# Substitutions in a minibinder against a C4-type zinc ribbon domain-containing protein

Target, from an Eisenbacteria bacterium: MNDQLQALVALQDLDLLIREAKDPERATQEEELGFPLGGVDKLERTRERLAKQIDDRLLQLYERMSRRYDRVVVRVEGSVCLGCFMGLPTAATRRVSDSRRVENCENCGRILYRI

Starting binder, 86 residues: GQREARRFAAFREQFRRFLIILRIFIEDSDEEARRQLRSLERDFDNFFSSGRGNISAFVRFFIRRLEFFENDFVIAFKRRFRRLLQ

Modelled complex:
């Protein structure tokens, strides 16, 4: 998996953590003081730094797609997109293994990677 | 088997992504935290290259190492690793 795609998957992991950190169900007395979830600001600054390591075109695609899906960058297992669970054509499955290019699922549009 | 090897590879990649985020999270000026992270990264690489495939032993070892970095990000990430043990 190329470095750009690896950074993008990490950015998605970080975005999920930020969403969880902002979840009101995790509110405590310390949150009202901004202390235990004060890490949200630091997480968001971390996001900015990580995003700067990602090609702007790829980042823009990710951010557009994230308006539709909570998980934009998903793994392919066998011939199956783990975002929409539809099968991929054999040619598409082979292209995902080629680490030189970013491939999208023909069904849902999600960004695909293989381990 | 083959299924276990795939699970271990997926776990390794998830932990590698965690280390990427943690490296960025730690301030450049925090020399001790950066030293501890470099040590953790070396231990991660050594563990993987040693051929040890036991995810539970790996998680217990690295969760203890993560205690140095106690913060909201690490706590949230450790919670996800606990789910892998179940």
């Amino acid at each position: 998996m190329n470095d750009q795609l690896q950074a993008l998957v990490a950015l998605q992991d970080l975005d999920l953590l930020i969403r969880e950190a902002k979840d009101p169900e995790r509110a405590t007395q310390e949150e009202e003081l901004g202390f235990p979830l004060g890490g949200v600001d630091k997480l968001e600054r971390t996001r900015e730094r990580l995003a700067k390591q990602i090609d702007d075109r790829l980042l823009q695609l990710y951010e557009r797609m994230s308006r539709r899906y909570d998980r934009v960058v998903v793994r392919v297992e066998g011939s199956v997109c783990l975002g929409c669970f539809m099968g991929l054509p054999t040619a598409a499955t082979r292209r995902v293994s080629d680490s030189r290019r970013v491939e999208n699922c023909e069904n849902c549009g999600r960004i695909l990677y293989r381990i | 088997g083959q299924r276990e090897a795939r699970r271990f590879a997926a776990f390794r990649e998830q932990f590698r992504r965690f280390l990427i985020i943690l490296r960025i999270f730690i301030e450049d000026s925090d020399e001790e935290a950066r030293r501890q992270l470099r040590s953790l990264e070396r231990d991660f690489d050594n563990f993987f290259s040693s051929g040890r495939g036991n995810i539970s032993a790996f998680v217990r070892f690295f969760i203890r190492r993560l205690e140095f970095f106690e913060n909201d990000f690490v706590i949230a990430f450790k919670r996800r690793f606990r789910r892998l043990l179940q």

The site on the target is mostly helical. One stretch presents Gln6, Val9, Ala10, Asp13, Leu14, Leu17 and Glu20, and another presents Gly39, Lys42, Leu43, Thr46, Arg49, Leu50 and Gln53. Between them in sequence lie Arg26, Glu31, Gly34 and a loop carrying Phe35 and Pro36. Met1, Ile115 and the strand residue Arg75 also belong to the site.

All structures here are modelled, so every effect on binding is a prediction rather than a measurement. Each mutant is built on and compared with the baseline, the best design so far. The first baseline is the starting binder, which has no reliable placement on the target.

## Mutant 1: p.Ile21Met and p.Ile24Leu

Both isoleucines sit in binder helix 1 and have no assignable contacts. Predicted affinity decreases, and the baseline stands. The mutant also lacks a dependable pose, so contacts cannot explain the decline.

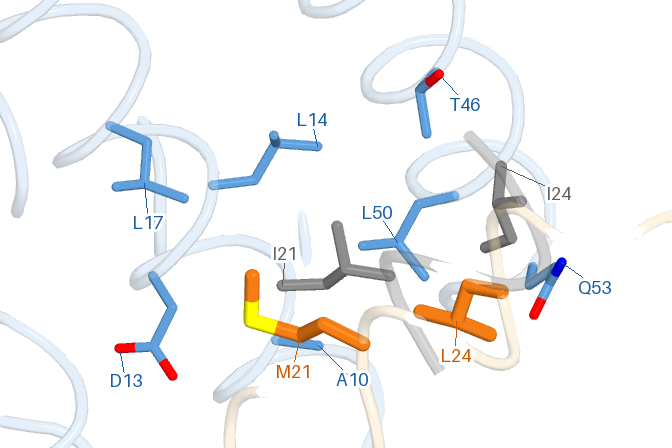
Close-up of p.Ile21Met and p.Ile24Leu, with old side chains gray, new ones orange, and target residues, including Leu14 and Leu50, blue. Each close-up shows one of several predicted models, with close polar atoms joined by dashes; the text goes by what most predictions agree on, which may be fewer bonds.

## Mutant 2: p.Ile24Asn

Binder Ile24, with no defined partners, becomes a polar amide of similar size. Predicted affinity increases greatly, and this becomes the baseline. The binder now settles into a pose in which Asn24 makes a backbone hydrogen bond with target Arg49, lies against Leu50 and hydrogen-bonds to Gln53. The amide probably helps locate helix 1 through bonding that a hydrocarbon side chain cannot offer.

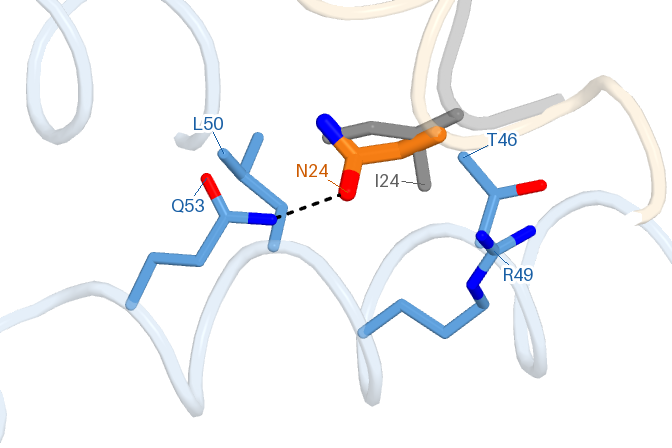
The p.Ile24Asn substitution beside target Thr46, Arg49, Leu50 and Gln53.

## Mutant 3: p.Arg17Tyr and p.Ile21Leu

In helix 1, binder Arg17 touches target Val9 and Ala10 and forms a salt bridge with Asp13. Binder Ile21 meets target Ala10, Asp13 and Leu14. Predicted affinity is essentially unchanged, and neither substitution is kept. Both new residues lose target Asp13, while the tyrosine additionally reaches Met1 and Gln6. Broader packing may offset the missing charge pair.

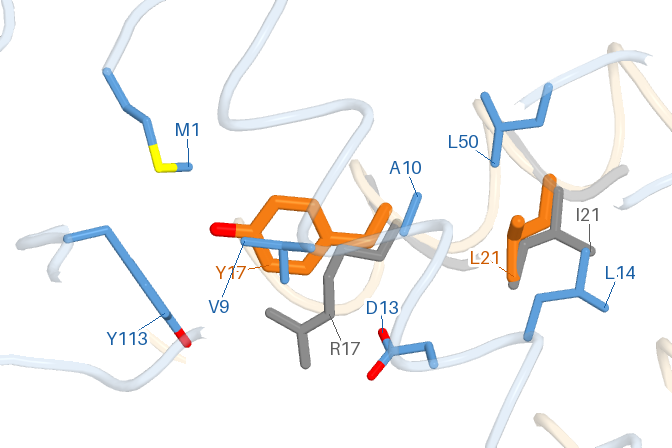
Binder p.Arg17Tyr and p.Ile21Leu with target Met1, Val9, Ala10, Asp13 and Leu14.

## Mutant 4: p.Asn24Lys

Lysine replaces the binder asparagine that engages target Arg49, Leu50 and Gln53. This is predicted to weaken binding severely, so Asn24 stays. The binder no longer docks convincingly. A long cation probably cannot reproduce the amide's hydrogen bonding and may be repelled by target Arg49.

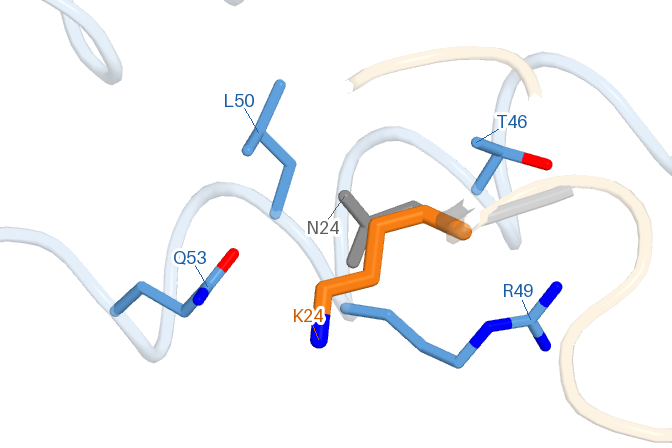
Target Arg49, Leu50 and Gln53 around p.Asn24Lys.

## Mutant 5: p.Ala10Leu

Binder Ala10, early in helix 1, only grazes target Arg75 and Ile115. With leucine, predicted affinity increases, and the substitution is carried forward. Leu10 rests against both target residues, apparently spanning a gap to the isoleucine and the arginine's aliphatic stem.

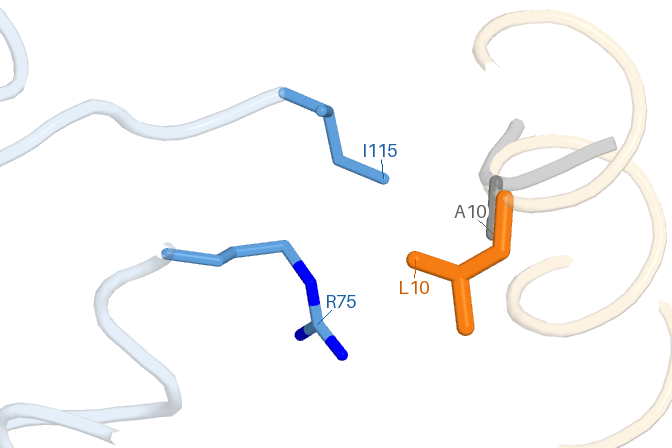
The p.Ala10Leu substitution next to target Arg75 and Ile115.

## Mutant 6: p.Glu13Phe and p.Ile21Leu

Binder Glu13, in helix 1, touches target Ile115, while binder Ile21 contacts target Ala10, Asp13 and Leu14. The pair is predicted to weaken binding and is dropped. The phenylalanine adds target Met1, Val9 and Tyr113, and binder Ala76 gains target Phe35, but the leucine again loses Asp13. Extra contact evidently need not help, though neither substitution can be blamed individually.

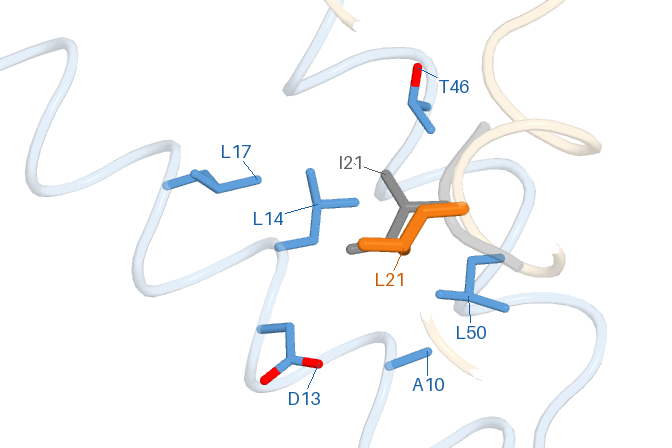
Binder p.Ile21Leu among target Ala10, Asp13, Leu14 and Leu17.

## Mutant 7: p.Arg17Gln, p.Phe25Leu and p.Glu70Arg

Binder Arg17 pairs with target Asp13, and binder Phe25 in helix 1 leans on target Lys42. The binder's loop residue Glu70 has no persistent partner. Predicted affinity decreases sharply, leaving the baseline in place. No trustworthy pose remains. Reversing the loop's charge could be responsible, but the three effects cannot be separated.

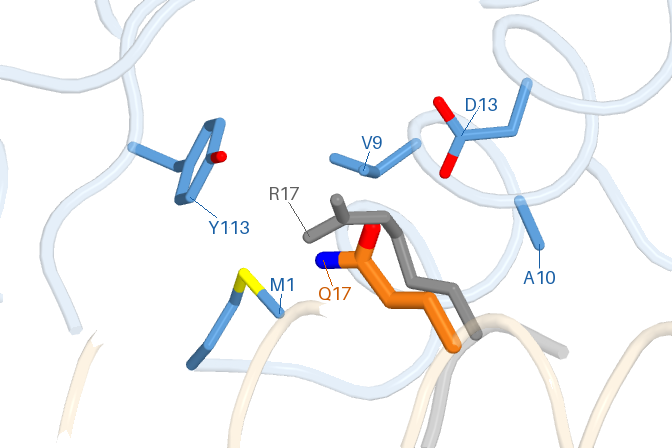
The p.Arg17Gln substitution near target Val9, Ala10 and Asp13.

## Mutant 8: p.Asn24Tyr and p.Ile26Tyr

Binder Asn24 and Ile26, both in helix 1, make backbone hydrogen bonds with target Arg49, and the asparagine also bonds to Gln53. Predicted affinity decreases, and the tyrosines are discarded. In a shifted pose, Tyr24 keeps the backbone bond and touches target Gln53 without hydrogen-bonding to it. Tyr26 has no lasting contact. A new salt bridge from binder Glu27 to target Arg49 seems insufficient compensation.

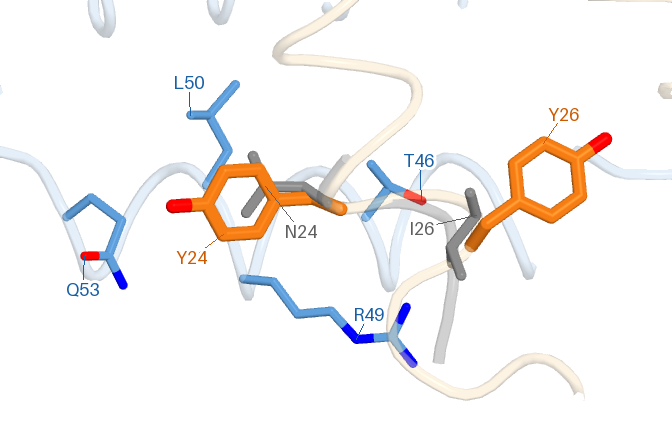
Binder p.Asn24Tyr and p.Ile26Tyr with target Arg49, Leu50 and Gln53.

## Mutant 9: p.Leu37Phe and p.Asp72Met

Binder Leu37 in helix 2 has no stable target contact, and Asp72 in helix 4 just brushes target Gly39. Together the substitutions are predicted to strengthen binding, and both enter the baseline.

Met72 nestles against target Phe35, Gly39 and Leu43, while Phe37 stays off the interface. Target Arg49 gains contact with binder Glu27 but loses its bond to Ile26, and binder Arg79 approaches the like-charged target Arg26. Replacing a carboxylate with a nonpolar chain at a hydrophobic patch is the likeliest benefit, although it is not tested alone.

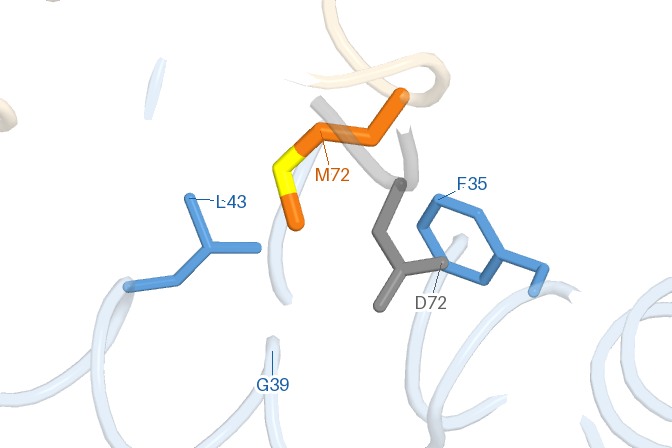
The p.Asp72Met substitution by target Phe35, Gly39 and Leu43, with the old binder overlaid on the new pose.

## Mutant 10: p.Arg17Ser

Binder Arg17 lies over target Val9 and Ala10 and is ion-paired with Asp13. Serine leaves predicted affinity about level, so the baseline keeps arginine. Ser17 hydrogen-bonds to target Asp13, and binder Phe73 picks up target Leu17. These gains may balance the lost packing and salt bridge.

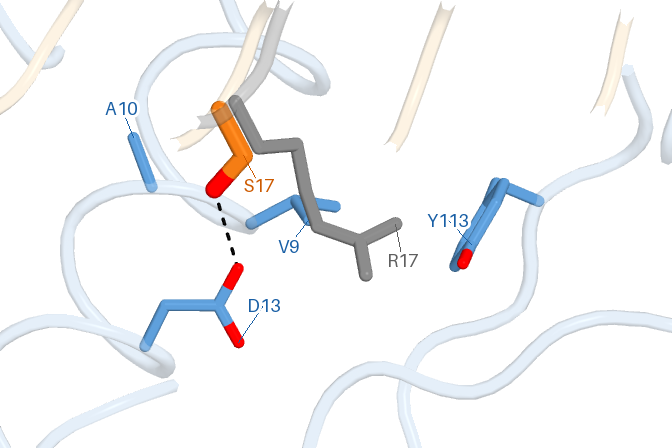
Target Val9, Ala10, Asp13 and Tyr113 around p.Arg17Ser.

## Mutant 11: p.Ala76Ile

Binder Ala76, in helix 4, touches target Leu17. Predicted binding hardly changes, and isoleucine is not adopted. It adds target Phe35, but binder Ile21 loses target Ala10 and binder Phe25 loses target Leu43. A gain on one helix appears to cost contact on another.

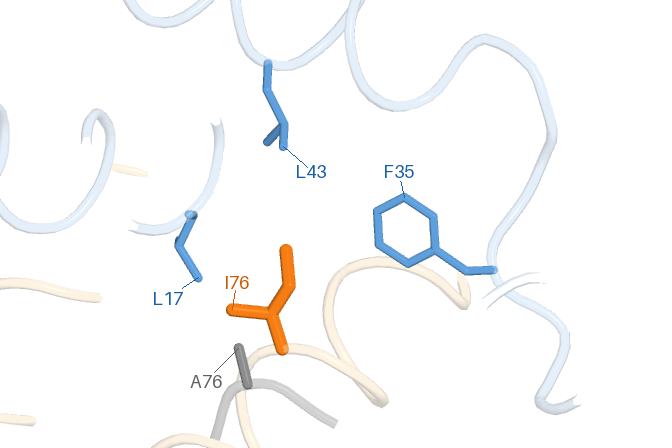
Binder p.Ala76Ile with target Leu17, Phe35 and Leu43.

## Mutant 12: p.Leu10Lys, p.Glu13Ile and p.Ala76Thr

Binder Leu10 contacts target Arg75 and Ile115, binder Glu13 meets target Met1 and Ile115, and binder Ala76 touches target Leu17. Predicted affinity decreases steeply, and all three substitutions are dropped. Lys10 puts positive charge beside target Arg75, Ile13 retains only target Met1, and Thr76 keeps target Leu17. Binder Arg17 also loses packing against target Asp13. Charge repulsion is a plausible contributor, but is not isolated.

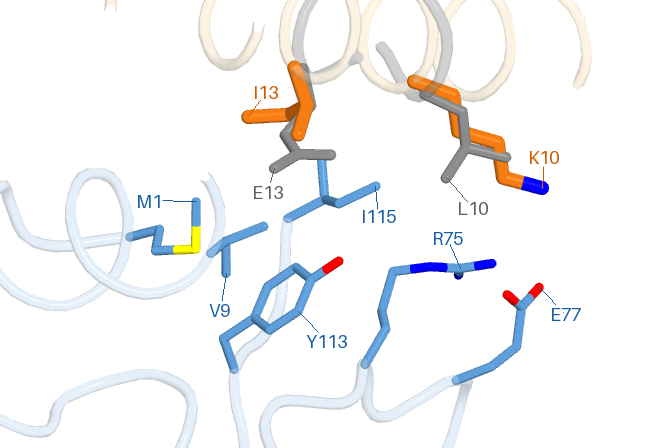
Binder p.Leu10Lys and p.Glu13Ile near target Met1, Arg75 and Ile115.

## Mutant 13: p.Arg17Ser, p.Phe25Ile and p.Ala76Met

Binder Arg17 bridges to target Asp13, binder Phe25 covers target Lys42 and Leu43, and binder Ala76 meets target Leu17. The combination is predicted to strengthen binding and becomes the baseline.

Ser17 hydrogen-bonds to target Asp13, Ile25 contacts target Lys42 and Thr46, and Met76 reaches target Leu43. Binder Met72 trades target Leu43 for Lys42, and binder Ile75 gains target Gly34. Binder Arg82 takes over the salt bridge to target Glu20 from binder Arg79, which also leaves target Arg26. Since serine alone is neutral, the gain probably involves positions 25 or 76 and the accompanying rearrangement.

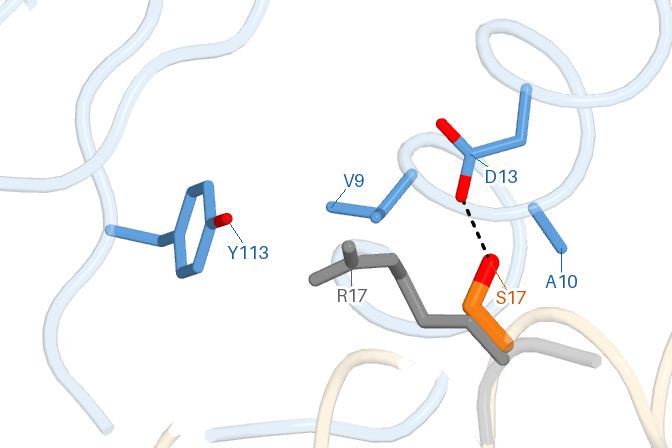
The p.Arg17Ser substitution alongside target Val9, Ala10 and Asp13.

## Mutant 14: p.Ile20Val

Binder Ile20, in helix 1, sits against target Gln6 and Ala10. Predicted affinity holds roughly steady, and the baseline is retained. Valine preserves both contacts, and binder Arg16 gains target Gln6, suggesting that isoleucine's extra carbon is dispensable.

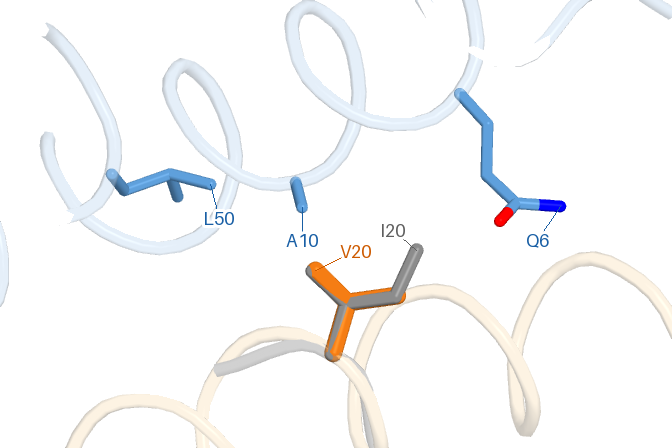
Binder p.Ile20Val with target Gln6, Ala10 and Leu50.

## Mutant 15: p.Glu13Gln and p.Met76Phe

Binder Glu13 touches target Ile115, and binder Met76 touches target Leu43. A large decrease in predicted affinity rules the pair out. The glutamine adds target Met1 and Tyr113, and the phenylalanine adds Phe35. However, binder Met72, Ile75 and Arg82 lose target Pro36, Gly34 and Glu20, respectively, and binder Arg79 again nears target Arg26. The rigid ring may unseat helix 4, though removing the glutamate's charge could also matter.

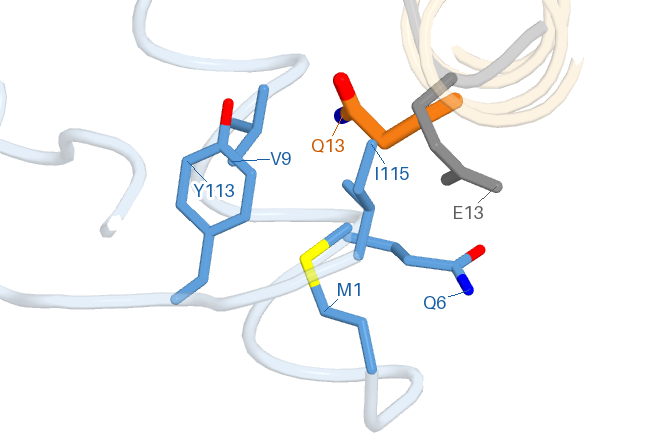
The p.Glu13Gln substitution near target Met1, Tyr113 and Ile115.

## Mutant 16: p.Asp28Gln and p.Arg80Val

Binder Asp28 in helix 1 and Arg80 in helix 4 form salt bridges with target Arg49 and Asp13, respectively. Replacing them is predicted to weaken binding, so both stay. Gln28 merely touches target Arg49, which loses contact with binder Glu27. Val80 meets target Leu17, and binder Arg16 gains target Gln6. This packing apparently cannot replace the charge pairs.

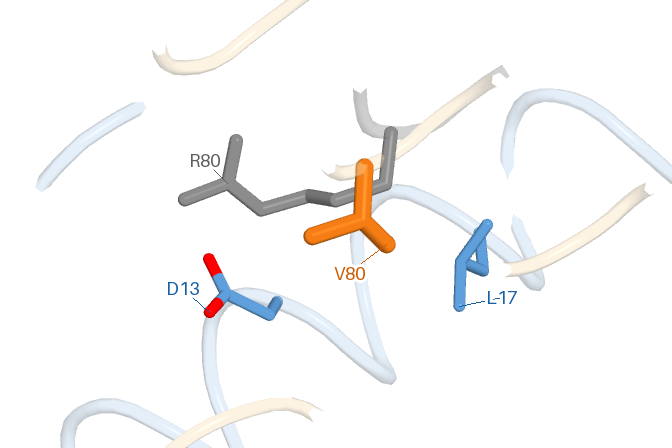
Binder p.Arg80Val beside target Asp13 and Leu17.

## Mutant 17: p.Glu70Pro

In this baseline, the binder's loop residue Glu70 forms a salt bridge with target Lys42. Predicted affinity decreases greatly, and proline is rejected. Pro70 has no consistent partner, and binder Met72 and Arg82 lose target Pro36 and Glu20, respectively. The methionine regains target Leu43, and binder Arg16 gains target Gln6. Proline removes the charge and may also redirect the loop leading into helix 4.

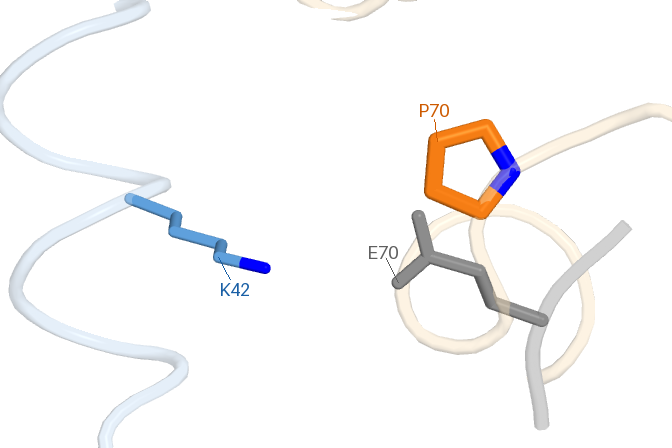
The p.Glu70Pro substitution with target Lys42.

## Final design

Mutant 13 is the best overall, with a confidently modelled interface and far higher predicted affinity than the start. It carries p.Ala10Leu, p.Arg17Ser, p.Ile24Asn, p.Phe25Ile, p.Leu37Phe, p.Asp72Met and p.Ala76Met.

Final binder: GQREARRFALFREQFRSFLIILRNIIEDSDEEARRQFRSLERDFDNFFSSGRGNISAFVRFFIRRLEFFENMFVIMFKRRFRRLLQ

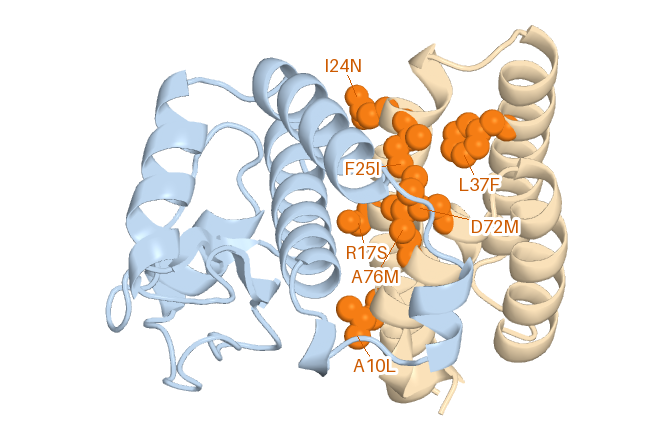
The whole final complex, with the target pale blue, the binder pale orange and side chains that differ from the start as orange spheres.

## What this target wants from a binder

The predictions favor an interface carried by binder helices 1 and 4. The clearest preferences are a compact amide at position 24, hydrogen-bonding to target Gln53, and leucine at 10, reaching target Arg75 and Ile115. Binder position 17 accepts arginine or serine opposite target Asp13, and position 20 accepts isoleucine or valine.

Evidence from combined substitutions is less direct. It favors isoleucine at binder positions 21 and 25, and flexible, nonpolar methionines at 72 and 76 against the target's Phe35 and Leu43 patch. It also supports keeping binder Glu13, since every mutant replacing it loses predicted affinity.

Around this packing, the models favor complementary charges, pairing binder Asp28, Glu70, Arg79, Arg80 and Arg82 with target Arg49, Lys42, Glu31, Asp13 and Glu20, respectively. They argue against lysine at binder position 24 and proline at 70. More tentatively, they disfavor positive charge at 10, aromatic rings at 13, 24 or 76, and giving up the salt bridges at 28 and 80 for packing alone.